Mutations in a minibinder against a Sulfolobaceae DUF1152 domain-containing protein

Target sequence: MTFKFKVRTQIIHAKSRAYYFSLAYSCKKYKVPKSILSNMKAFVFGIGGGGDILSALLPYVYYKRLGYEVKLGAVVWERYVEDPLPGPICKEDLVNFEEINDYVYKVRSNSYAIRGDLKVVPQLMRVLKVVNDYGFAICNKGGDIGMSEALNDLIDKEKFDLVIGVDAGGDVLANGGEKGLGSPLIDSISLASLVSLKVKSILGIIGAGSDGELDYEYILRRISEVAKIGGLLDSKGIDNDVANLMGEALKIVNTEASRIPFEAFHGLYGEVKIRNGTRKVYVNPVSSVMFFLDPKKLAQISGIYKIVAGSRSLDEANEKFHRYGIYTEYDFEKDLFEKFGFNSRNATYDELQRIREEGISRVKSGNVFNS

Starting binder sequence: MSEAARKVIKNLAKERGFKVSETRIREIPLDDGSTLYELNLANGRILYVHISASGEVEIYEKQ

This is the structural model for those sequences.
């Protein structure tokens, strides 16, 4: 038996939670009414596009219950099955919106996008219908710098005290070179922006591995690595109130990855197939738990953050990934649209895989000393 | 002291009917990323406001 770990823990507790506990033991504790937080505002947004906005409903419910005023938002970037045109949805595409700045727009349930001749209703607007409120659409065409400046301007105008970005699946925890990683670009820009905000920011991770790209054990290990450097701030499970709200939203929101946490709360367990049987995910009760991380701590150990940081456009951010031989979801969308145009939702699994394999090979062969 | 902490303490002061000056508030950062605020009231009472790293609040009074 060694005492090394106990001694180190006791030294840390000189200004620790245990010191606070000792102080609190000698005090009368008061019930905290919601009025203490009634003029606090939080912005909660889906960081990865598509269905990540569904996962934002967890902190939405929890913080409203604490007394915060909470507004929802999302990076608006729909999967090719919803929006065959490559790239994010921005102000030139939107109808029924108010421009806040170049990259952030106030939107409502009746807002939509026109993409070529196609009407697209992003998942954000569908969630806004369920909560019966306006929210904020985020365009990441400005890269790290453009997005962080636009969000900081929004923070000033709306008087937000707290910003929470959420990711279903946990790809934002990647370093960039992992086998199976298909979507590093959107998450990396969002992470870099969260690091640069002028108010407290938090990154929520739910449904580890639920997008079928990275293994759930790897995602949990990355969460532990953030915790080792003091970056794990909290964890909250889906409860009945969150599940009821998510259940209502799922009647009209199209998502597979963000559905997994909801299904896990309702007892789904084991290996599950998604994307018409082409991807496998492992579901367990931890899938229903959101881990709240400090984005500044994650950034210290994040390869995708280091790649994208300082970018001033989406194209620059994507080029930075190419310098490391990394093929992105934006590359995939461009290649898919080039081949199929607006018929890309009809592509077979074998066609999708060939496009991906050829694109990965092209980016890897083209990256040698291309700076 | 953050603007968020000022809002919480101001609301507490209104709720409990006391006045508080920033010169009577000691900020005690904790190693878990939370912060403890010691409010030294004019009548000699001491209140503690704990704000967690995730923005949750607890309130105590020294006996």
């Amino acid at each position: 038996m060694t005492f090394k770990f106990k001694v180190r823990t006791q030294i840390i507790h000189a200004k620790s939670r245990a010191y606070y506990f000792s102080l609190a033991y000698s005090c009368k504790k008061y019930k905290v009414p919601k009025s203490i937080l009634s003029n606090m505002k939080a912005f909660v947004f889906g960081i990865g596009g598509g269905g990540d906005i569904l996962s934002a409903l967890l902190p939405y419910v929890y913080y409203k219950r604490l007394g915060y005023e909470v507004k929802l938002g999302a990076v608006v970037w729909e999967r090719y099955v919803e929006d065959p045109l490559p790239g994010p949805i921005c102000k030139e595409d939107l109808v029924n919106f108010e421009e806040i700045n170049d990259y952030v727009y106030k939107v409502r349930s009746n807002s939509y996008a026109i993409r070529g001749d196609l009407k697209v209703v992003p998942q954000l607007m569908r969630v806004l219908k369920v909560v019966n409120d306006y929210g904020f659409a985020i365009c990441n065409k400005g890269g790290d710098i453009g997005m962080s400046e636009a969000l900081n301007d929004l923070i000033d105008k709306e008087k937000f005290d707290l910003v929470i970005g959420v990711d279903a699946g946990g790809d934002v925890l990647a370093n960039g070179g992992e086998k199976g990683l298909g979507s590093p670009l959107i998450d990396s820009i969002s992470l870099a922006s969260l690091v640069s905000l002028k108010v407290k920011s938090i990154l929520g991770i739910i449904g580890a591995g639920s997008d079928g790209e990275l293994d759930y054990e790897y995602i949990l290990r990355r969460i532990s690595e953030v915790a080792k450097i003091g970056g794990l701030l909290d964890s909250k499970g889906i409860d009945n109130d969150v599940a009821n709200l998510m259940g209502e939203a799922l009647k009209i929101v199209n998502t597979e990855a963000s559905r997994i946490p909801f299904e896990a709360f309702h007892g789904l367990y084991g290996e599950v197939k998604i994307r018409n049987g082409t991807r496998k995910v492992y579901v367990n009760p931890v899938s229903s738990v959101m881990f709240f991380l400090d984005p500044k701590k994650l950034a210290q150990i994040s390869g995708i953050y280091k790649i994208v940081a300082g970018s001033r456009s989406l194209d620059e951010a994507n080029e930075k990934f190419h310098r490391y031989g990394i093929y992105t979801e934006y590359d995939f969308e461009k290649d898919l649209f080039e081949k199929f145009g607006f018929n890309s939702r009809n592509a077979t699994y074998d066609e999708l895989q060939r496009i991906r394999e050829e694109g990965i090979s092209r980016v890897k062969s083209g990256n040698v000393f291309n700076s | 002291m953050s603007e968020a902490a000022r809002k919480v303490i101001k609301n507490l002061a209104k709720e409990r009917g006391f006045k508080v000056s920033e010169t009577r508030i000691r900020e005690i950062p904790l190693d878990d990323g939370s912060t403890l605020y010691e409010l030294n009231l004019a009548n000699g009472r001491i209140l503690y406001v704990h704000i967690s790293a995730s923005g949750e609040v607890e309130i105590y009074e020294k006996q």

All structures here are computer models, and the effects on binding are predicted from them rather than measured.

1. Following D31L/I59E, the binder is predicted to bind less tightly than the reference (the best design so far, here the starting one). In the reference, binder Asp31 rests against target Ser16, while binder Ile59 pairs its backbone with target Tyr30 and packs against Tyr30 and Val32. The variant cannot be placed reliably. A carboxylate probably suits that nonpolar patch poorly, but the two mutations cannot be separated.

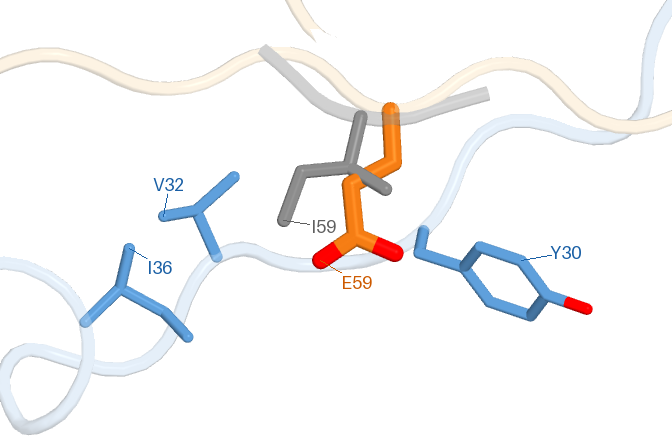
I59E beside target Tyr30, Val32 and Ile36, with the variant laid onto the earlier design's pose (old side chain gray, new one orange, target residues blue). These views use one predicted model apiece and draw its polar contacts as dashes; the text counts only contacts that most of the models share.

2. D31S/Y60E makes predicted binding much weaker. Binder Tyr60 lies across target Ala24, Cys27 and Lys29 in the reference, and glutamate has no comparable flat surface to offer. Losing the ring is a plausible cause, although binder Asp31 changes too and the variant's position is too uncertain to show new contacts.

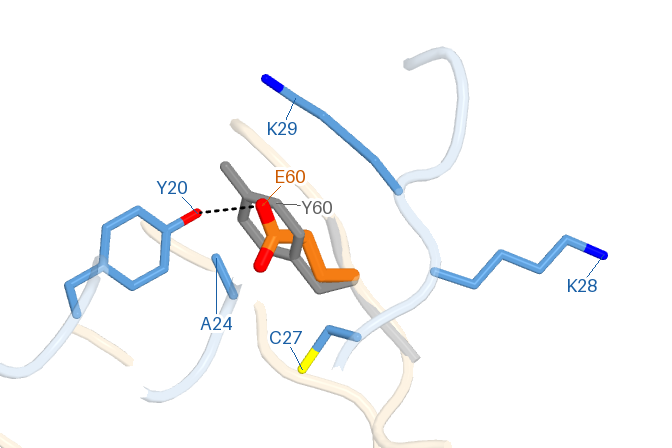
Y60E with target Ala24, Cys27 and Lys29.

3. Computationally, the binder carrying L30Q binds comparably to the reference. Binder Leu30 leans on target Tyr20, whereas the glutamine only grazes Tyr19 and Tyr20. Elsewhere, binder Gln63 picks up target Cys27. The leucine contact seems dispensable, but with nothing gained overall, the reference stays.

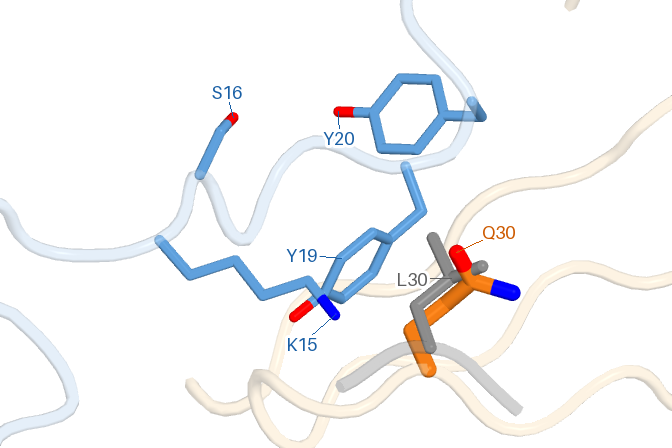
L30Q with target Tyr19 and Tyr20.

4. Following E15Y, the binder is expected to bind about as tightly as the reference. On the helix, binder Glu15 touches target Pro33 and hydrogen-bonds to Ser35. Tyrosine gives up that bond and packs against target Pro33 and Ile36, which may be a roughly even trade. The mutation is not kept.

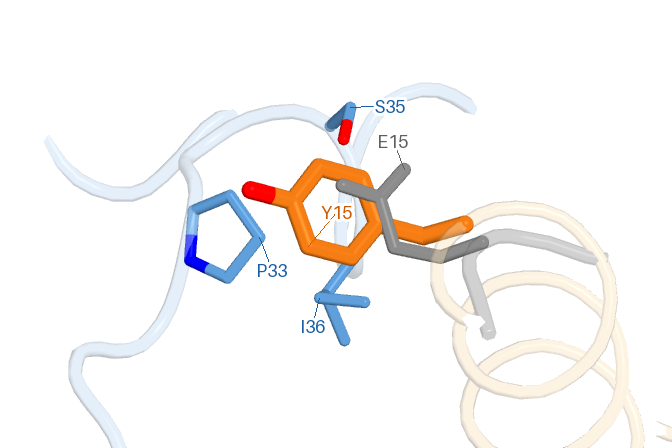
E15Y with target Pro33, Ser35 and Ile36.

5. I59Y/E61D makes modelled binding weaker. Both positions lie on the binder's fourth strand, where Ile59 and Glu61 pair with the backbone of target Tyr30 and Lys28, respectively. Binder Glu61 also hydrogen-bonds to target Tyr30. A bulky ring at 59 or a shorter acid at 61 could upset this fit, but there is no trustworthy pose to check.

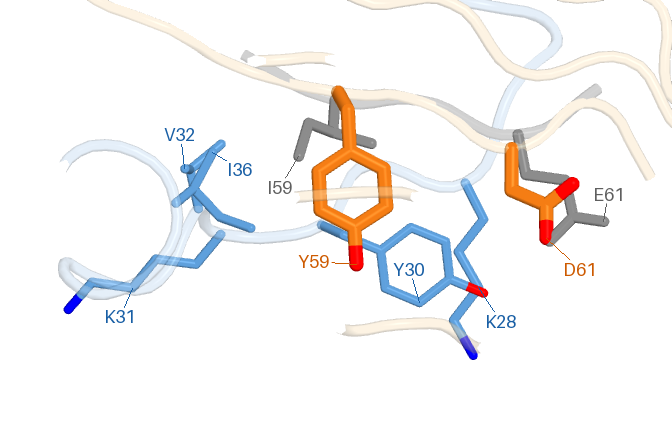
I59Y/E61D with target Lys28, Tyr30 and Val32.

6. In the calculation, the binder carrying H50V compares favorably with the reference. Binder His50, on the third strand, hydrogen-bonds to target Arg17, which valine hardly reaches. Binder Gln63 gains backbone pairing with target Ser26 and contact with Cys27, while binder Glu58 loses its salt bridge to target Lys29. The local contacts do not explain the improvement, though valine's preference for strands may contribute. This variant becomes the reference.

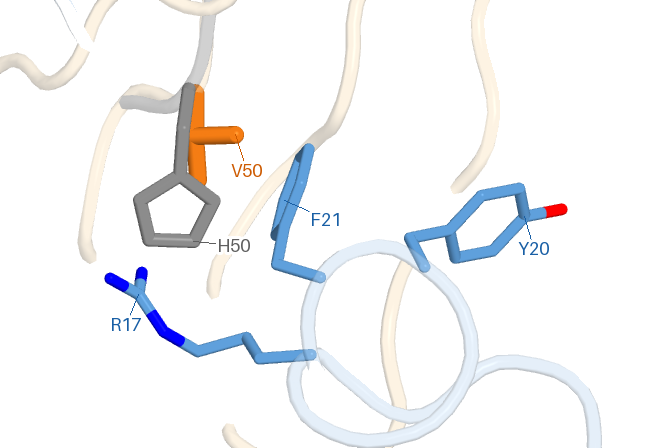
H50V with target Arg17, Tyr20 and Phe21.

7. Following E15S/A53L, the binder is predicted to bind far less tightly. Binder Ser15 touches target Pro33 but lacks the glutamate's contacts with Ser35 and Ile36. In the loop before the fourth strand, binder Leu53 keeps alanine's contact with target Leu233 and adds Lys200, yet nearby binder Gly55 loses its backbone hydrogen bond to target Tyr68. The leucine may displace the loop, though either mutation could be responsible.

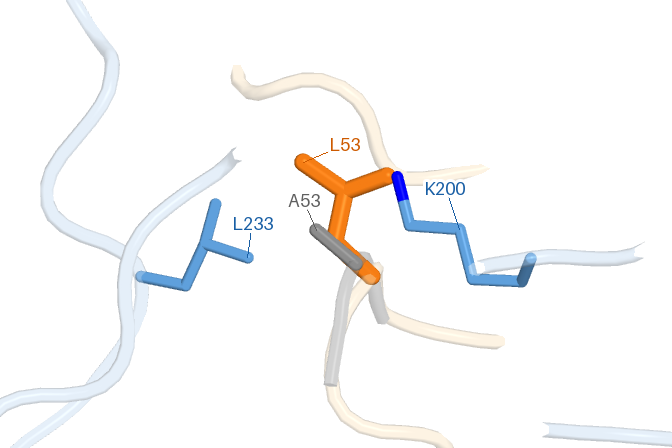
A53L with target Lys200 and Leu233.

8. R16M/Y60F makes essentially no difference to predicted binding and is not carried forward. Binder Met16 meets target Tyr30 as the arginine does. Binder Phe60 still covers target Cys27 and Lys29, exchanging Phe21 for Leu23, which suggests that the ring can do its job without the hydroxyl.

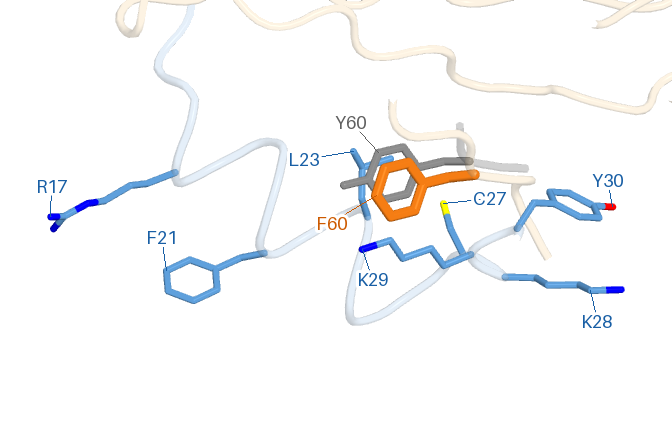
Y60F with target Phe21, Leu23, Cys27 and Lys29.

9. Computationally, the binder carrying Y48L/E61Y compares unfavorably with the reference. On the third strand, binder Leu48 contacts target Phe21 instead of the tyrosine's partner, Cys27. Binder Tyr61 retains backbone pairing with target Lys28 and still lies against Tyr30, but lacks the glutamate's hydrogen bond to it. Either loss could account for the decline.

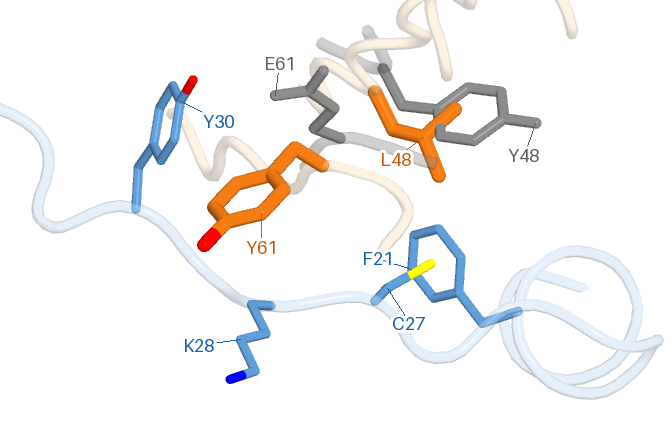
Y48L/E61Y with target Phe21, Cys27, Lys28 and Tyr30.

10. Following A53S/Q63R, the binder is expected to bind less tightly. At the binder's C-terminus, Arg63 preserves the glutamine's contacts and adds a hydrogen bond to the backbone of target Tyr25. Binder Ser53, however, only brushes target Leu233, and binder Ala4 and Lys7 lose contact with target Met40 and Asn39, respectively. Those losses may outweigh the added bond.

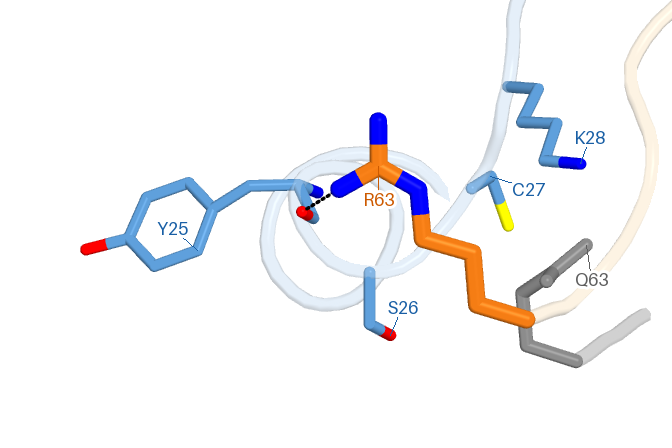
Q63R with target Tyr25, Ser26, Cys27 and Lys28.

11. K7N/R45M makes computed binding much weaker. From the helix, binder Lys7 forms a salt bridge with target Asp161, hydrogen-bonds to the Asn39 backbone and lies against Met40. Binder Arg45 merely skims target Tyr30. Asparagine lacks lysine's reach and charge, so K7N is the likelier cause, although it is not tested alone and the variant has no dependable pose.

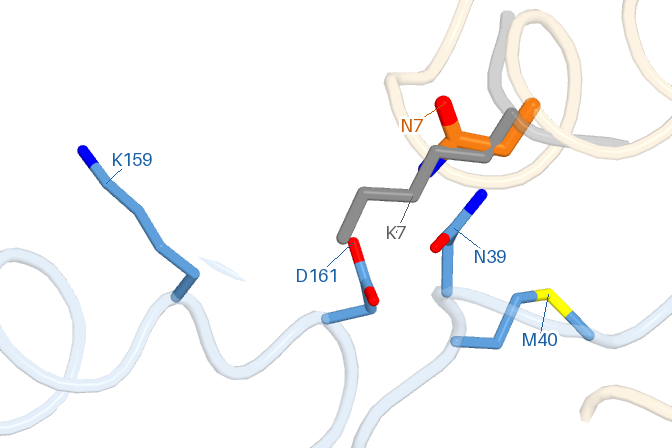
K7N with target Asn39, Met40 and Asp161.

12. In the model, the binder carrying A4M binds comparably to the reference, which is retained. Like the alanine, binder Met4 sits against target Met40 near the start of the helix. The longer side chain finds no additional partner, and binder Lys7 loses its hydrogen bond to target Asn39.

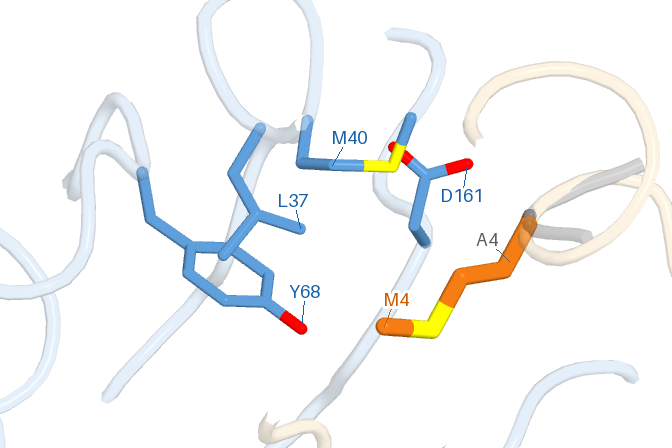
A4M with target Leu37, Met40 and Tyr68.

13. Following L36E/V57I, the binder is predicted to hold the target less tightly. Binder Ile57 contacts target Val32 and Leu37 just as valine does. On the second strand, binder Leu36 packs against target Tyr20, whereas Glu36 meets Phe21. Putting a charge against this aromatic surface may be costly, but the extra bulk at 57 cannot be excluded.

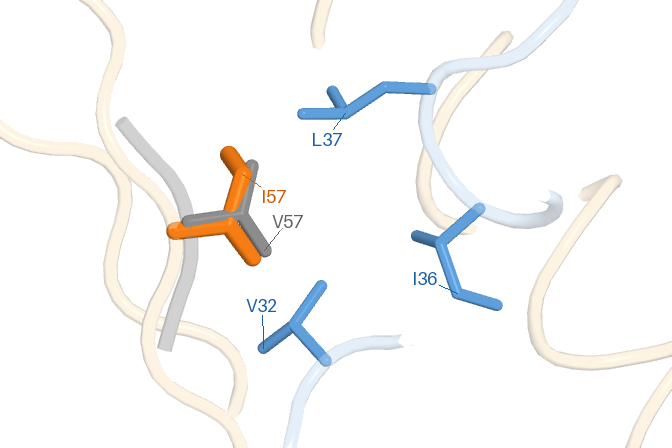
V57I with target Val32, Ile36 and Leu37.

14. G55M/E58D makes predicted binding much stronger. At the start of the fourth strand, binder Met55 keeps the backbone hydrogen bond to target Tyr68 and now packs against Leu162 and Lys200. Binder Asp58 forms a salt bridge with target Lys29, replacing the glutamate's bridge to Arg17. Methionine plausibly fills space that glycine leaves empty, though the aspartate may share the credit. Both mutations enter the reference.

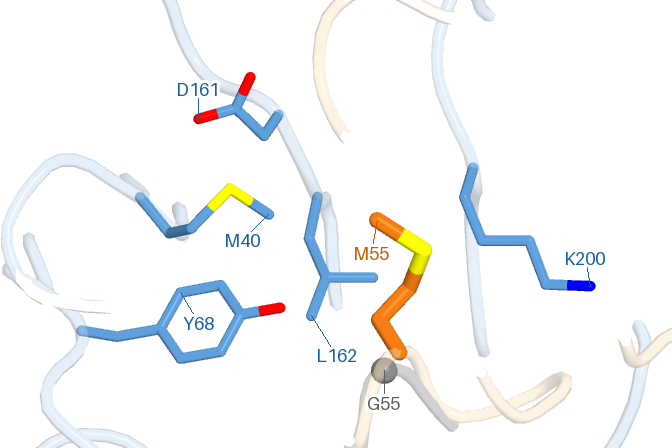
G55M with target Tyr68, Leu162 and Lys200.

15. Computationally, the binder carrying K10E/S54I binds more favorably than the reference. In the loop, binder Ile54 retains serine's backbone hydrogen bond to target Tyr63 and adds packing against Ile202, Leu233, Asp234 and Phe292, a largely hydrophobic patch suited to a branched aliphatic side chain. Binder Glu56 also gains a hydrogen bond to target Tyr62. Binder position 10 makes no lasting contact either way, so S54I is the likelier contributor. Both mutations are carried forward.

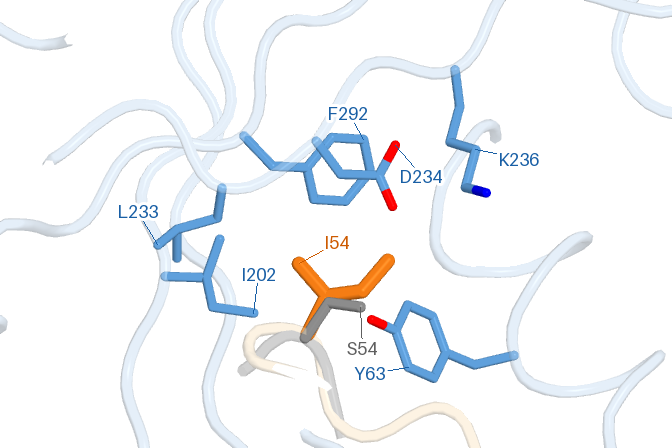
S54I with target Tyr63, Ile202, Leu233 and Phe292.

16. Following R16L, the binder is expected to bind about as tightly as the reference. Binder Leu16 loses the arginine's contact with target Tyr30, while binder Arg45 gains a hydrogen bond to that tyrosine and binder Glu15 regains target Pro33. These shifts may compensate, and the reference is unchanged.

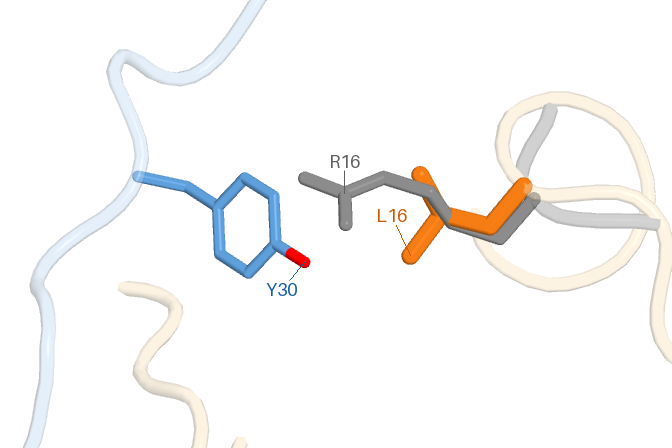
R16L with target Tyr30.

The best design is variant 15, which carries K10E/H50V/S54I/G55M/E58D. It is predicted to bind far better than the start, and its interface is modelled with confidence.

Final binder sequence: MSEAARKVIENLAKERGFKVSETRIREIPLDDGSTLYELNLANGRILYVVISAIMEVDIYEKQ

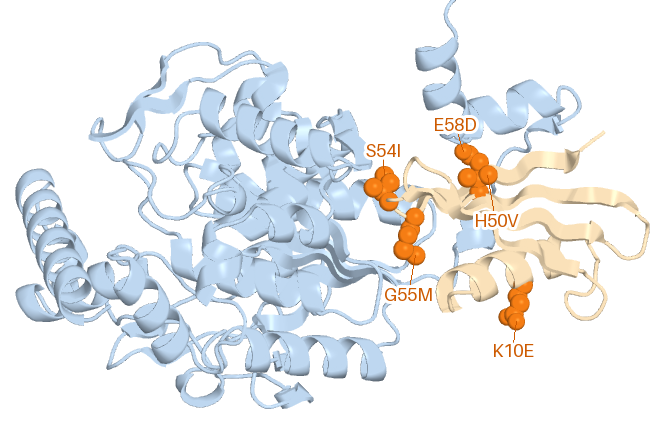
The final complex, with the target pale blue, the binder pale orange and the side chains that differ from the start as orange spheres.

The predictions favor a binder whose last strand and tail pair with the target backbone, through binder Ile59, Glu61 and Gln63 against target Tyr30, Lys28 and Ser26. Along that strand they favor an acid at 58 facing target Lys29, an aliphatic residue at 59, an aromatic ring at 60 and glutamate at 61. Just upstream, they favor hydrophobic side chains at 54, against target Ile202, Leu233 and Phe292, and at 55, against target Leu162 and Lys200. Valine is preferred to histidine at binder position 50, and binder Lys7 appears to anchor the helix at target Asp161.

Binder positions 4, 15, 16 and 30 each tolerate a substitution without predicted benefit. The models argue against acids at binder positions 36, 59 and 60, a short neutral residue at 7, and leucine or serine in place of Ala53. These cautions, like most of the preferences, are inferred from paired mutations, so the share of any one residue remains uncertain.